Student: The target is a DM2 domain-containing protein, with this sequence: MPTKTTDGKAGAKKAAAKPATKKAAGSKPNALQQPLQPSKELAAIVGSDPLPRGEVVSKMWDYIKKNNLQNPENKREIIADDKLKPIFGKPKVTMFEMNKHLAQHLK

The starting minibinder is: GRRRRFERELDRMLAEMREEAKSMSPENVIFGLLAEARVIFEEFDEYLSLDEMIEMLREKVVRFLASLGFSGFGSSDEILAVIRELMERFFRSQ

This is the structural model for those sequences.
């Protein structure tokens, strides 16, 4: 039975689909690539669909740049606007602290 | 020169964040480091290629995570993919 169903499905050898080589490359996908569900507060910035943590960070940076939320005297600090305050829980965070708060808003 | 100064800035960033990183998940450490490293990348963009900066950052991040005891979290290639995606987007947006 091993060649019966799989071969019929793979007709053209769907070699492009490489039998999960990434997954078998020594470890399973980790939290770096796993889609996560944003909270309502975070969804106001990144959307409500599940997305990988890297996409969350990227969209957050787009928002921060677009709204000029970096402290010009300390580029490591982000000054929370009304949308970011409920996420950070305070008016100002470092970029490093921001990512701790993002984790609380992703599941 | 330029490469050496860049490396020292990355090492300084990592040293400043080590204590806080001990109480964080490896995901938070990685993405926090990437956000902070962007500032350094912007300072050295005139002197180093993006690929060069990404590769050195990947090496530093992998070692840093190991020094914190995070075993089995992300292969070096997975970390590289995240770094490349985020940094290329940071420098190509605009």
């Amino acid at each position: 039975m091993p060649t019966k169903t799989t071969d019929g499905k793979a007709g053209a050898k769907k070699a492009a689909a490489k039998p999960a080589t990434k997954k078998a490359a020594g470890s399973k996908p980790n939290a770096l690539q796993q889609p996560l569900q944003p909270s309502k507060e975070l969804a106001a910035i990144v959307g409500s669909d599940p997305l990988p943590r890297g996409e969350v960070v990227s969209k957050m940076w787009d928002y921060i740049k677009k709204n000029n939320l970096q402290n010009p005297e300390n580029k490591r600090e982000i000054i929370a606007d009304d949308k970011l305050k409920p996420i950070f829980g305070k008016p100002k965070v470092t970029m490093f602290e921001m990512n701790k708060h993002l984790a609380q808003h992703l599941k | 020169g330029r490469r050496r100064r860049f490396e020292r800035e990355l090492d300084r960033m990592l040293a400043e964040m080590r204590e806080e990183a001990k109480s964080m998940s490896p995901e938070n450490v990685i993405f926090g480091l990437l956000a902070e490293a962007r500032v350094i990348f912007e300072e050295f963009d005139e002197y180093l290629s993006l690929d060069e900066m990404i590769e050195m950052l990947r090496e530093k991040v992998v070692r840093f995570l190991a020094s914190l005891g995070f075993s089995g979290f992300g292969s070096s290639d997975e970390i590289l993919a995240v770094i490349r995606e985020l940094m290329e987007r940071f420098f190509r947006s605009q």

All the structures and binding outcomes we discuss are computed, and none is measured. The first mutant is Q94I. What does it do?

Tutor: Q94 is the binder's last residue and has no lasting contact with the target. Predicted binding stays about the same. Isoleucine finds no partner either, so the starting design remains the parent sequence, the one that mutants are made from and compared with.

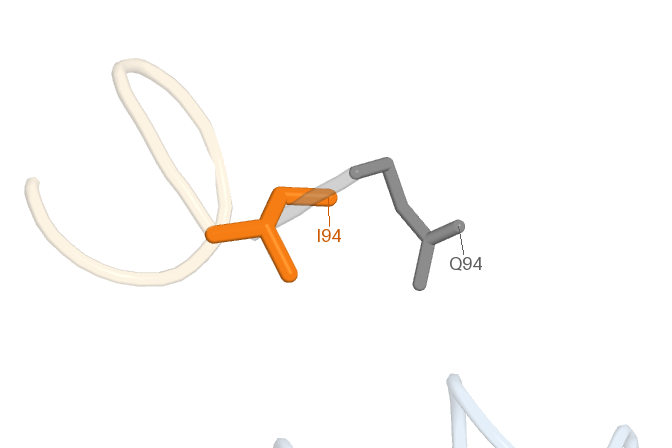
Q94I, with the old side chain gray and the new one orange; target residues are blue in close-ups, but none is near enough to draw here. Each close-up shows one of several predicted models, with close polar atoms joined by dashes; the text counts only contacts that most of the models share.

Student: What about G72D/F91M?

Tutor: The binder's G72, in a loop, and F91, in helix 4, both lack a steady partner on the target. The pair is computed to be neutral. Neither new side chain engages the target, and the parent sequence stays.

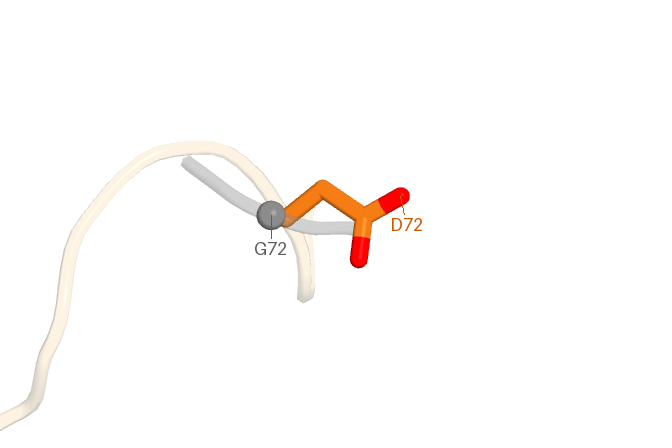
G72D, with no target residue close enough to show.

Student: How does E27L/R38T fare?

Tutor: Both sit in the binder's helix 2, where E27 touches target A31 and R38 lies against target W61. The mutant is expected to bind about as well as the parent sequence and is not kept. Leucine reaches target L32 as well as A31, while the shorter threonine only grazes W61, so a small gain may offset a small loss.

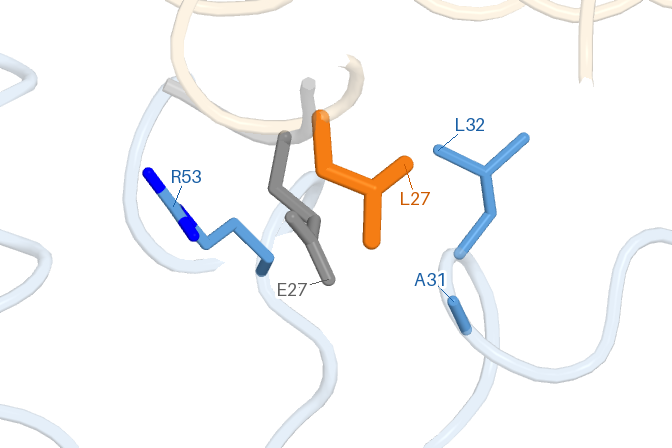
E27L beside target A31, L32 and R53.

Student: And F31Q?

Tutor: F31, in helix 2, rests against target L32, R53, G54 and V57, and its backbone hydrogen-bonds to target N99. This mutant is predicted to bind more weakly, so F31 stays. Glutamine retains only R53 and V57, and binder A35 loses target M95. A polar amide is probably a poor replacement for a hydrophobic ring on this patch.

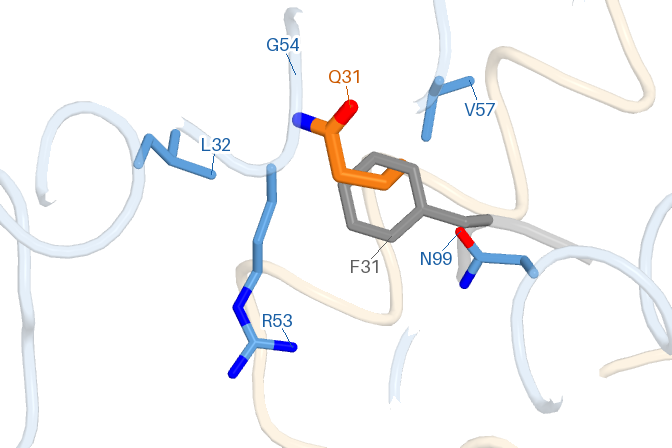
F31Q among target L32, R53, G54, V57 and N99.

Student: What happens with M17N?

Tutor: M17, in helix 1, leans on target F96. The substitution is computed to be favorable and enters the parent sequence. Asparagine still touches F96. Elsewhere, binder E85 no longer sits near the like-charged target E55, but binder R89 loses its salt bridge to that residue. These contacts do not clearly explain the gain.

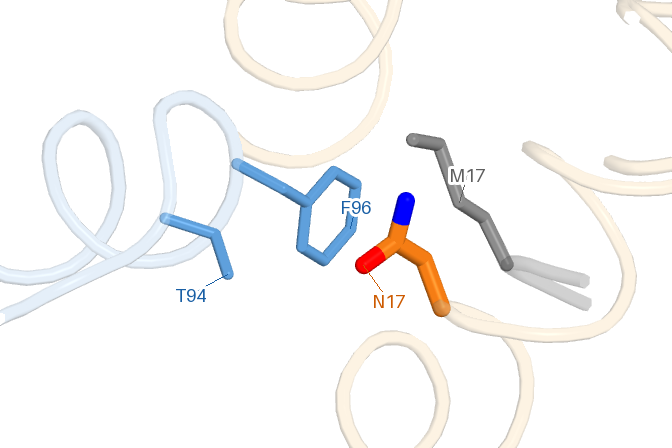
M17N next to target T94 and F96.

Student: What does F31N do on that background?

Tutor: Here the ring of F31 covers target R53, G54 and V57. The mutant is expected to be a weaker binder and is dropped. Asparagine touches target L32 and hydrogen-bonds to target N99 and the R53 backbone, but leaves G54 and V57. As with glutamine, the likely cost is lost hydrophobic contact, which the new hydrogen bonds apparently cannot repay.

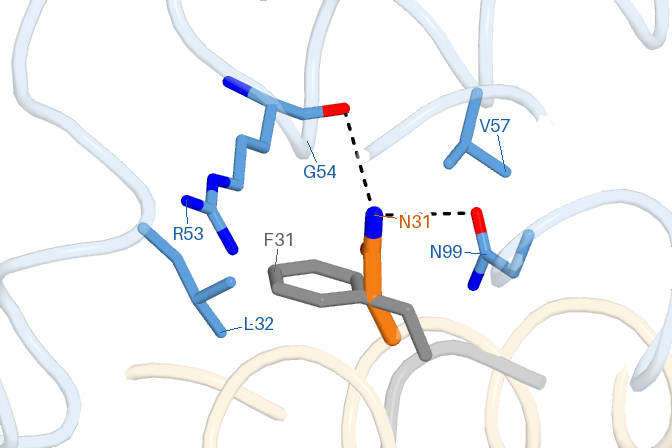
F31N with target L32, R53, G54, V57 and N99.

Student: How about E9M/N28D?

Tutor: E9, in helix 1, has no regular target contact, while N28, in helix 2, hydrogen-bonds to target R53. Computed binding is essentially unchanged, and neither substitution is kept. Methionine makes no contact, and aspartate forms a salt bridge with R53. Charged groups are costly to take out of water, so a salt bridge need not beat a neutral hydrogen bond.

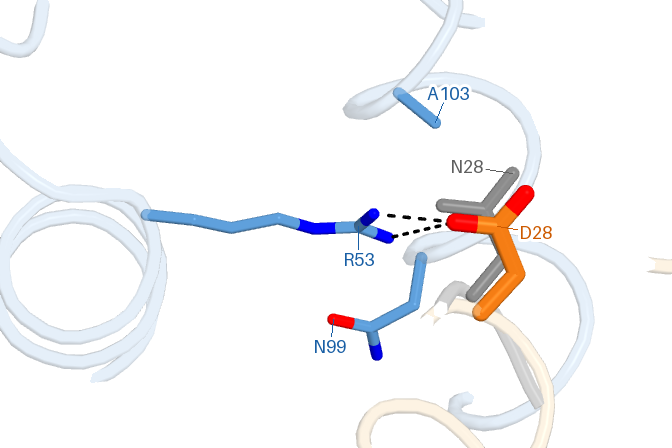
N28D near target R53, N99 and A103.

Student: E85R reverses a charge. What follows?

Tutor: In this parent sequence, E85 of helix 4 hydrogen-bonds to target Q33. The reversal is computed to be neutral and is left behind. Arginine has no steady partner, although binder R89 regains its salt bridge with target E55. Position 85 seems to contribute little.

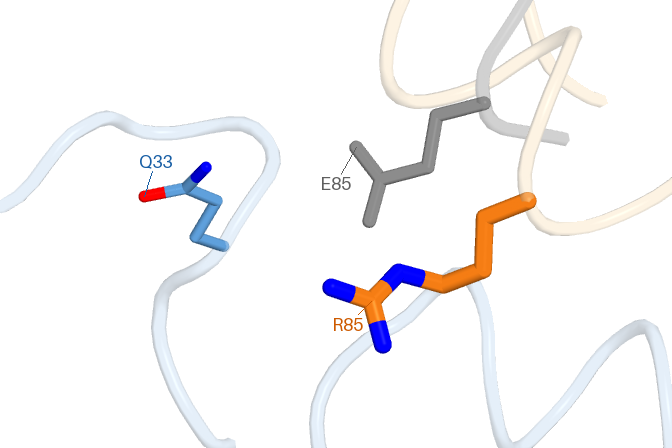
E85R beside target Q33.

Student: What about N28D/G32L/I40M/E42R?

Tutor: All are in helix 2. N28 hydrogen-bonds to target R53, G32 brushes target M95, F96 and N99, I40 has no steady contact, and E42 just reaches target K65. The mutant is predicted to bind far more weakly and is discarded. Its placement on the target is too uncertain to read contacts from. Leucine may not fit where glycine lets the helix approach so closely, but that substitution is not tested alone.

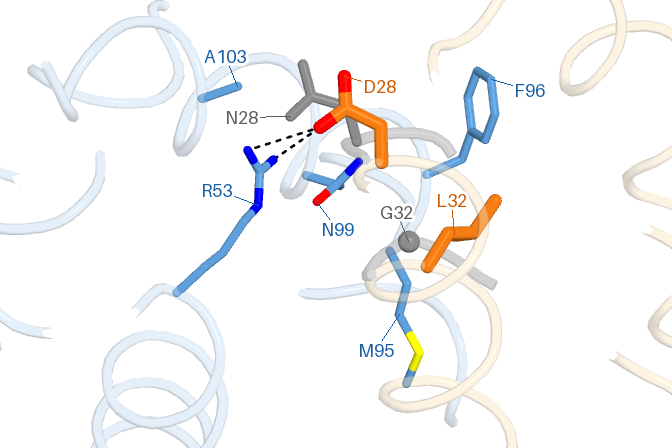
G32L and N28D with target R53, M95, F96, N99 and A103.

Student: And G74L?

Tutor: G74 lies in a binder loop and has no lasting target contact. The mutant is expected to be a much stronger binder and becomes the parent sequence. Leucine reaches target N30 and L32, and the neighboring binder F73 gains target A31. Binder L34 also meets target W61, and binder R38 hydrogen-bonds to target Q70. The added side chain probably extends the hydrophobic contact around target L32.

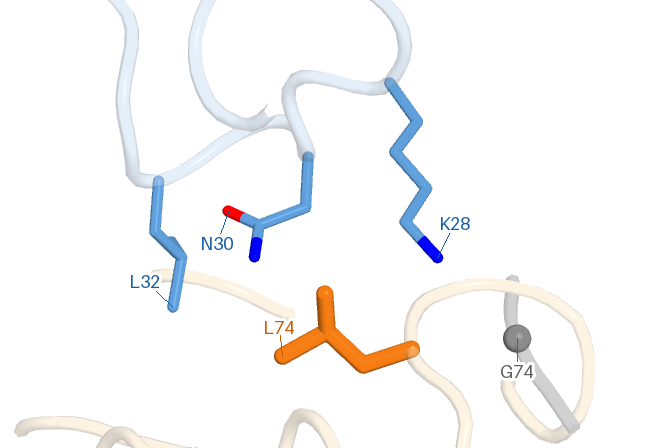
G74L with target K28, N30 and L32.

Student: What does L34Y do?

Tutor: L34, in helix 2, sits against target W61. The substitution is computed to be strongly unfavorable, so leucine stays. Tyrosine touches target V57 instead, binder L86 and M87 also lose W61, and binder E36 loses its hydrogen bond to the backbone of target F96. The larger ring seems to disrupt the packing around the tryptophan.

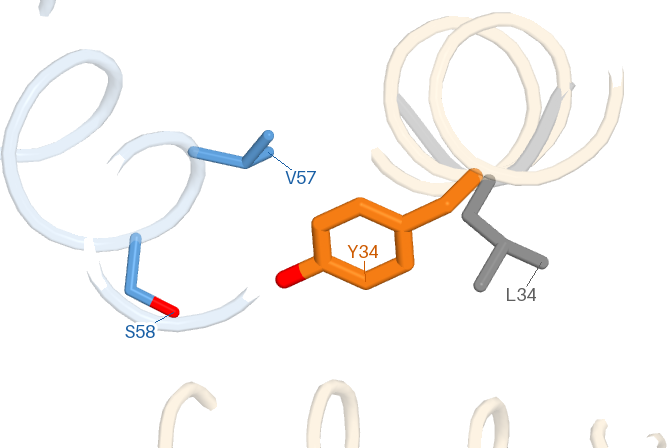
L34Y near target V57 and S58.

Student: How does E27D/E36I/R89W/F90V compare?

Tutor: E27 touches target L32. E36 forms a salt bridge with target R76, contacts target M95 and F96, and hydrogen-bonds to the F96 backbone. In helix 4, R89 bonds to target E55 and S58, and F90 lies on target W61 and K65. Much weaker binding is predicted, and the parent sequence stands. Aspartate pairs with target R53, but isoleucine keeps only a contact with F96, tryptophan rests on target S58 and D62 without the polar bonds, and valine loses touch. Any of these losses could contribute.

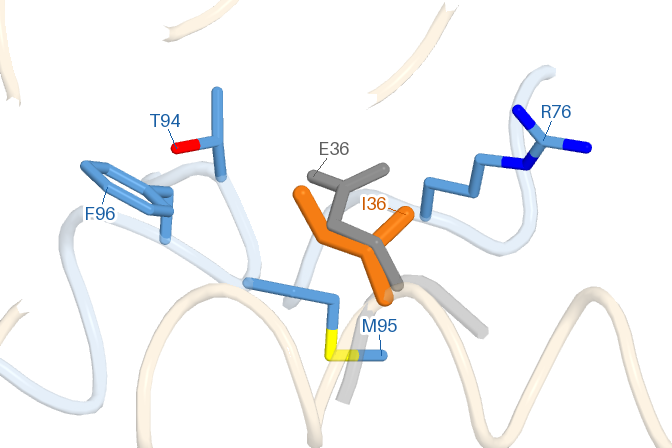
E36I with target R76, T94, M95 and F96.

Student: What about N17H/A35S?

Tutor: N17 touches target F96, and A35, in helix 2, touches target W61 and M95. This mutant is predicted to bind more tightly, and both substitutions carry forward. Histidine stays on F96. Serine preserves alanine's contacts and adds hydrogen bonds to target W61 and N99. A small hydroxyl satisfying nearby polar groups is a plausible reason, though histidine's share cannot be separated.

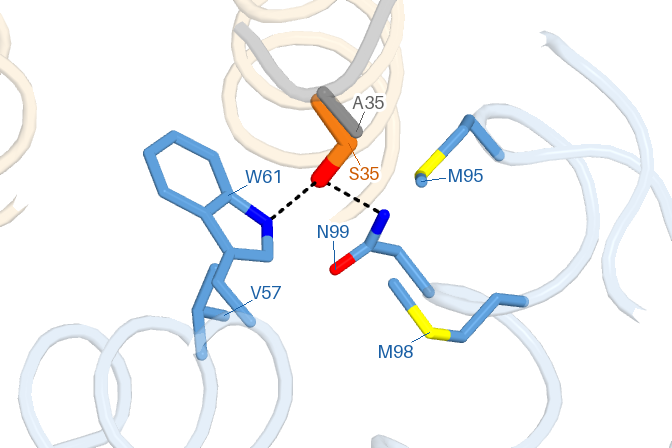
A35S among target V57, W61, M95, M98 and N99.

Student: And R2K/R12E/N28D/F90M?

Tutor: In helix 1, R2 has no steady contact and R12 sits near the like-charged target R76. N28 contacts target R53 and K100, and F90 covers target W61 and K65. The combination is computed to be highly unfavorable and is not kept. The new residues at 2 and 12 have no partners, and aspartate pairs with R53. Methionine only skims W61, which binder L34 and S35 also lose. Since N28D appears earlier in a neutral mutant, I suspect the loss of the F90 ring, without proof.

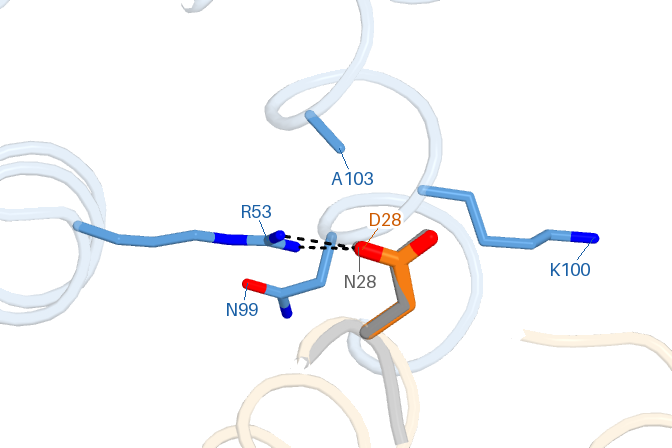
N28D beside target R53, N99, K100 and A103.

Student: What comes of F31L/E36Q/E42G/Q94H?

Tutor: F31 contacts target L32, R53, G54, V57 and N99, and E36 holds target R76, M95 and F96. E42 has a salt bridge with target K65, which binder Q94 grazes. No real change in binding is predicted, so the parent sequence stays. Leucine keeps most of the ring's contacts, consistent with position 31 needing hydrophobic bulk. Glutamine touches only R76 and glycine loses K65, while histidine meets K65 and hydrogen-bonds to target D62. Either the lost salt bridges matter little or the gains mask their loss.

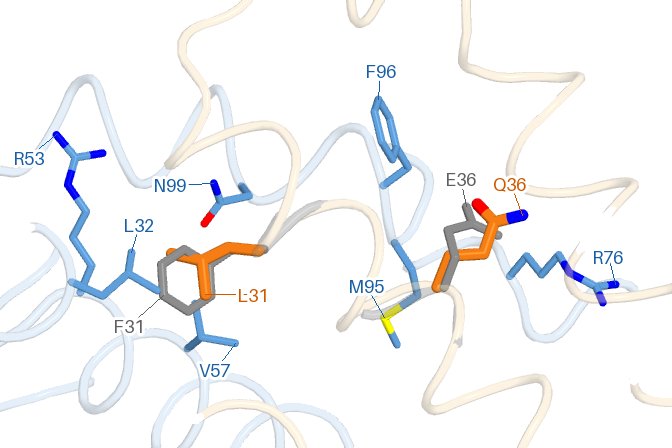
F31L and E36Q with target L32, R53, V57, R76, M95, F96 and N99.

Student: How about H17N/N28W/I30F/D45R?

Tutor: H17 touches target F96. In helix 2, N28 contacts target R53 and K100, I30 scarcely reaches target L32, and D45 has no steady partner. The mutant is expected to be a stronger binder and takes over as the parent sequence. Tryptophan spreads across target R53, N99, L102, A103 and L106, and phenylalanine settles on L32. Asparagine keeps F96, and arginine makes no contact. The wider hydrophobic coverage probably helps, though no substitution is isolated.

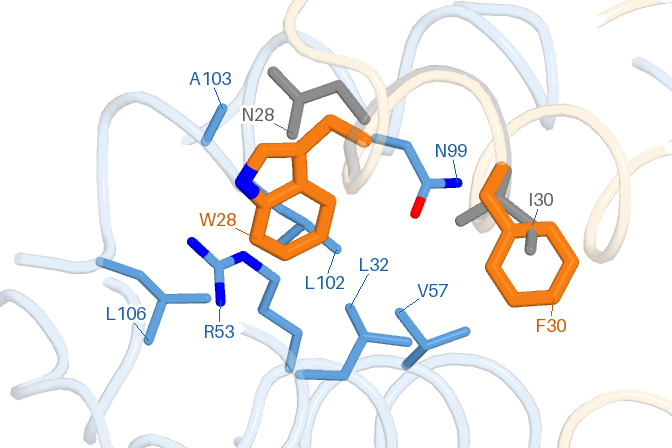
N28W and I30F with target L32, R53, V57, N99, L102, A103 and L106.

Student: What does S35L do?

Tutor: S35 hydrogen-bonds to target W61 and N99 and touches target M95. With leucine, the design is predicted to bind far more weakly, so serine remains. Leucine contacts target V57, W61 and M95, but its side chain cannot hydrogen-bond. Binder L34 loses W61, and the backbone of binder F31 loses its bond to N99. Since alanine and serine both fit here, excess bulk is the likely problem.

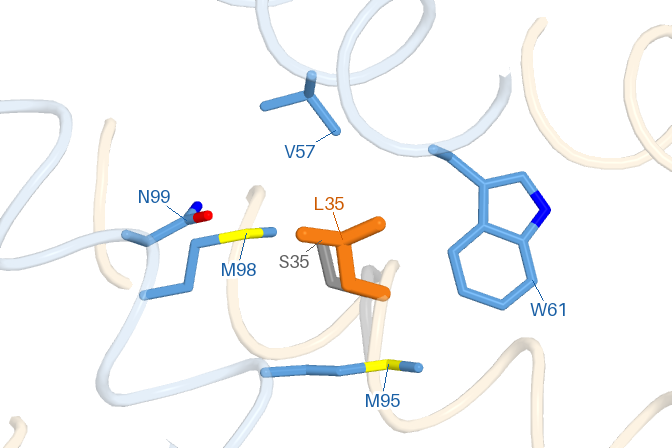
S35L among target V57, W61, M95, M98 and N99.

Student: And F30V/L74M?

Tutor: Binder F30 and L74 both lie against target L32. The pair is computed to make little difference and is not adopted. Methionine maintains that contact, while valine and binder F73 lose it. This suggests that the ring at position 30 is dispensable and that position 74 accepts another hydrophobic side chain.

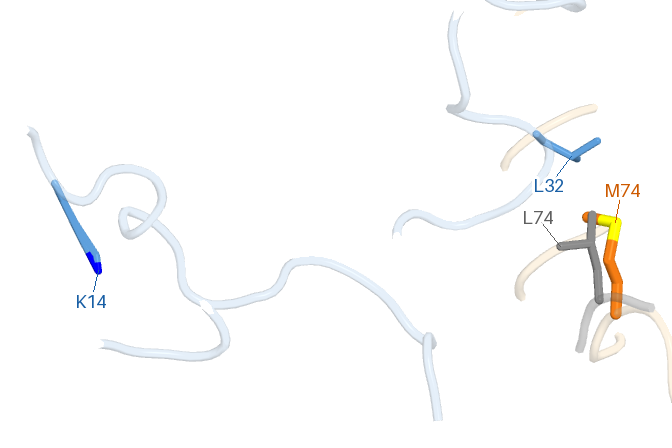
L74M near target K14 and L32.

Student: What about F44Y?

Tutor: F44, in helix 2, has no persistent target contact. Expected binding is about the same, and the parent sequence is retained. Tyrosine also stays clear of the target, so its hydroxyl has no partner there.

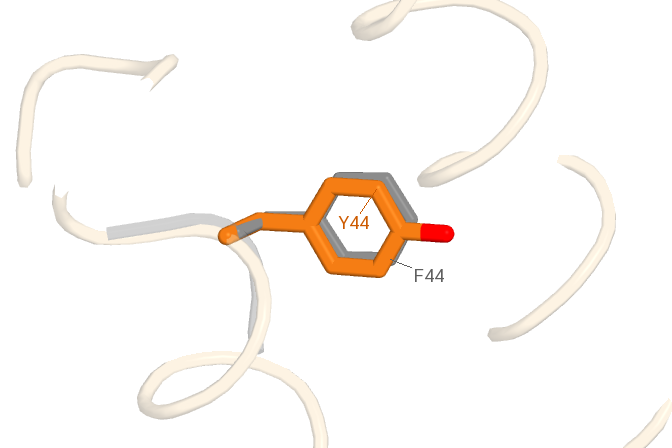
F44Y, with no target residue near enough to draw.

Student: Which design comes out best overall?

Tutor: The one carrying M17N/N28W/I30F/A35S/D45R/G74L relative to the start. It is predicted to bind far more tightly than the starting design, and its interface is modelled with confidence. Its sequence is: GRRRRFERELDRMLAENREEAKSMSPEWVFFGLLSEARVIFEEFREYLSLDEMIEMLREKVVRFLASLGFSGFLSSDEILAVIRELMERFFRSQ

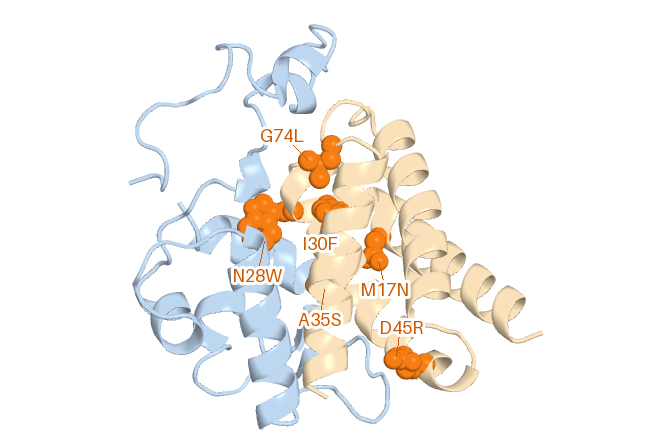
The whole final complex, with the target pale blue, the binder pale orange and the side chains that differ from the start as orange spheres.

Student: So what does this target want from a binder?

Tutor: The predictions favor a closely fitting, largely hydrophobic face centered on helix 2. Binder position 31 suits phenylalanine, or perhaps leucine, against target R53 and V57. A hydrophobic side chain at loop position 74, reaching target L32, gives the clearest computed gain from a single substitution. Tryptophan at 28, extending toward target L102 and L106, also belongs to a favored combination. Around target W61, the preferred binder residues are leucine at 34, a small residue such as serine at 35 and, on less direct evidence, phenylalanine at 90. Beside target F96, asparagine at 17 is favored over methionine.

Salt bridges join binder E16 and E36 to target R76, binder E20 to target K100, binder E42 to target K65 and binder R89 to target E55, though none is shown to be essential. The predictions argue against polar amides at 31, tyrosine at 34, leucine at 35 and possibly bulk in place of binder G32. Substitutions that neither start nor end in contact with the target offer little.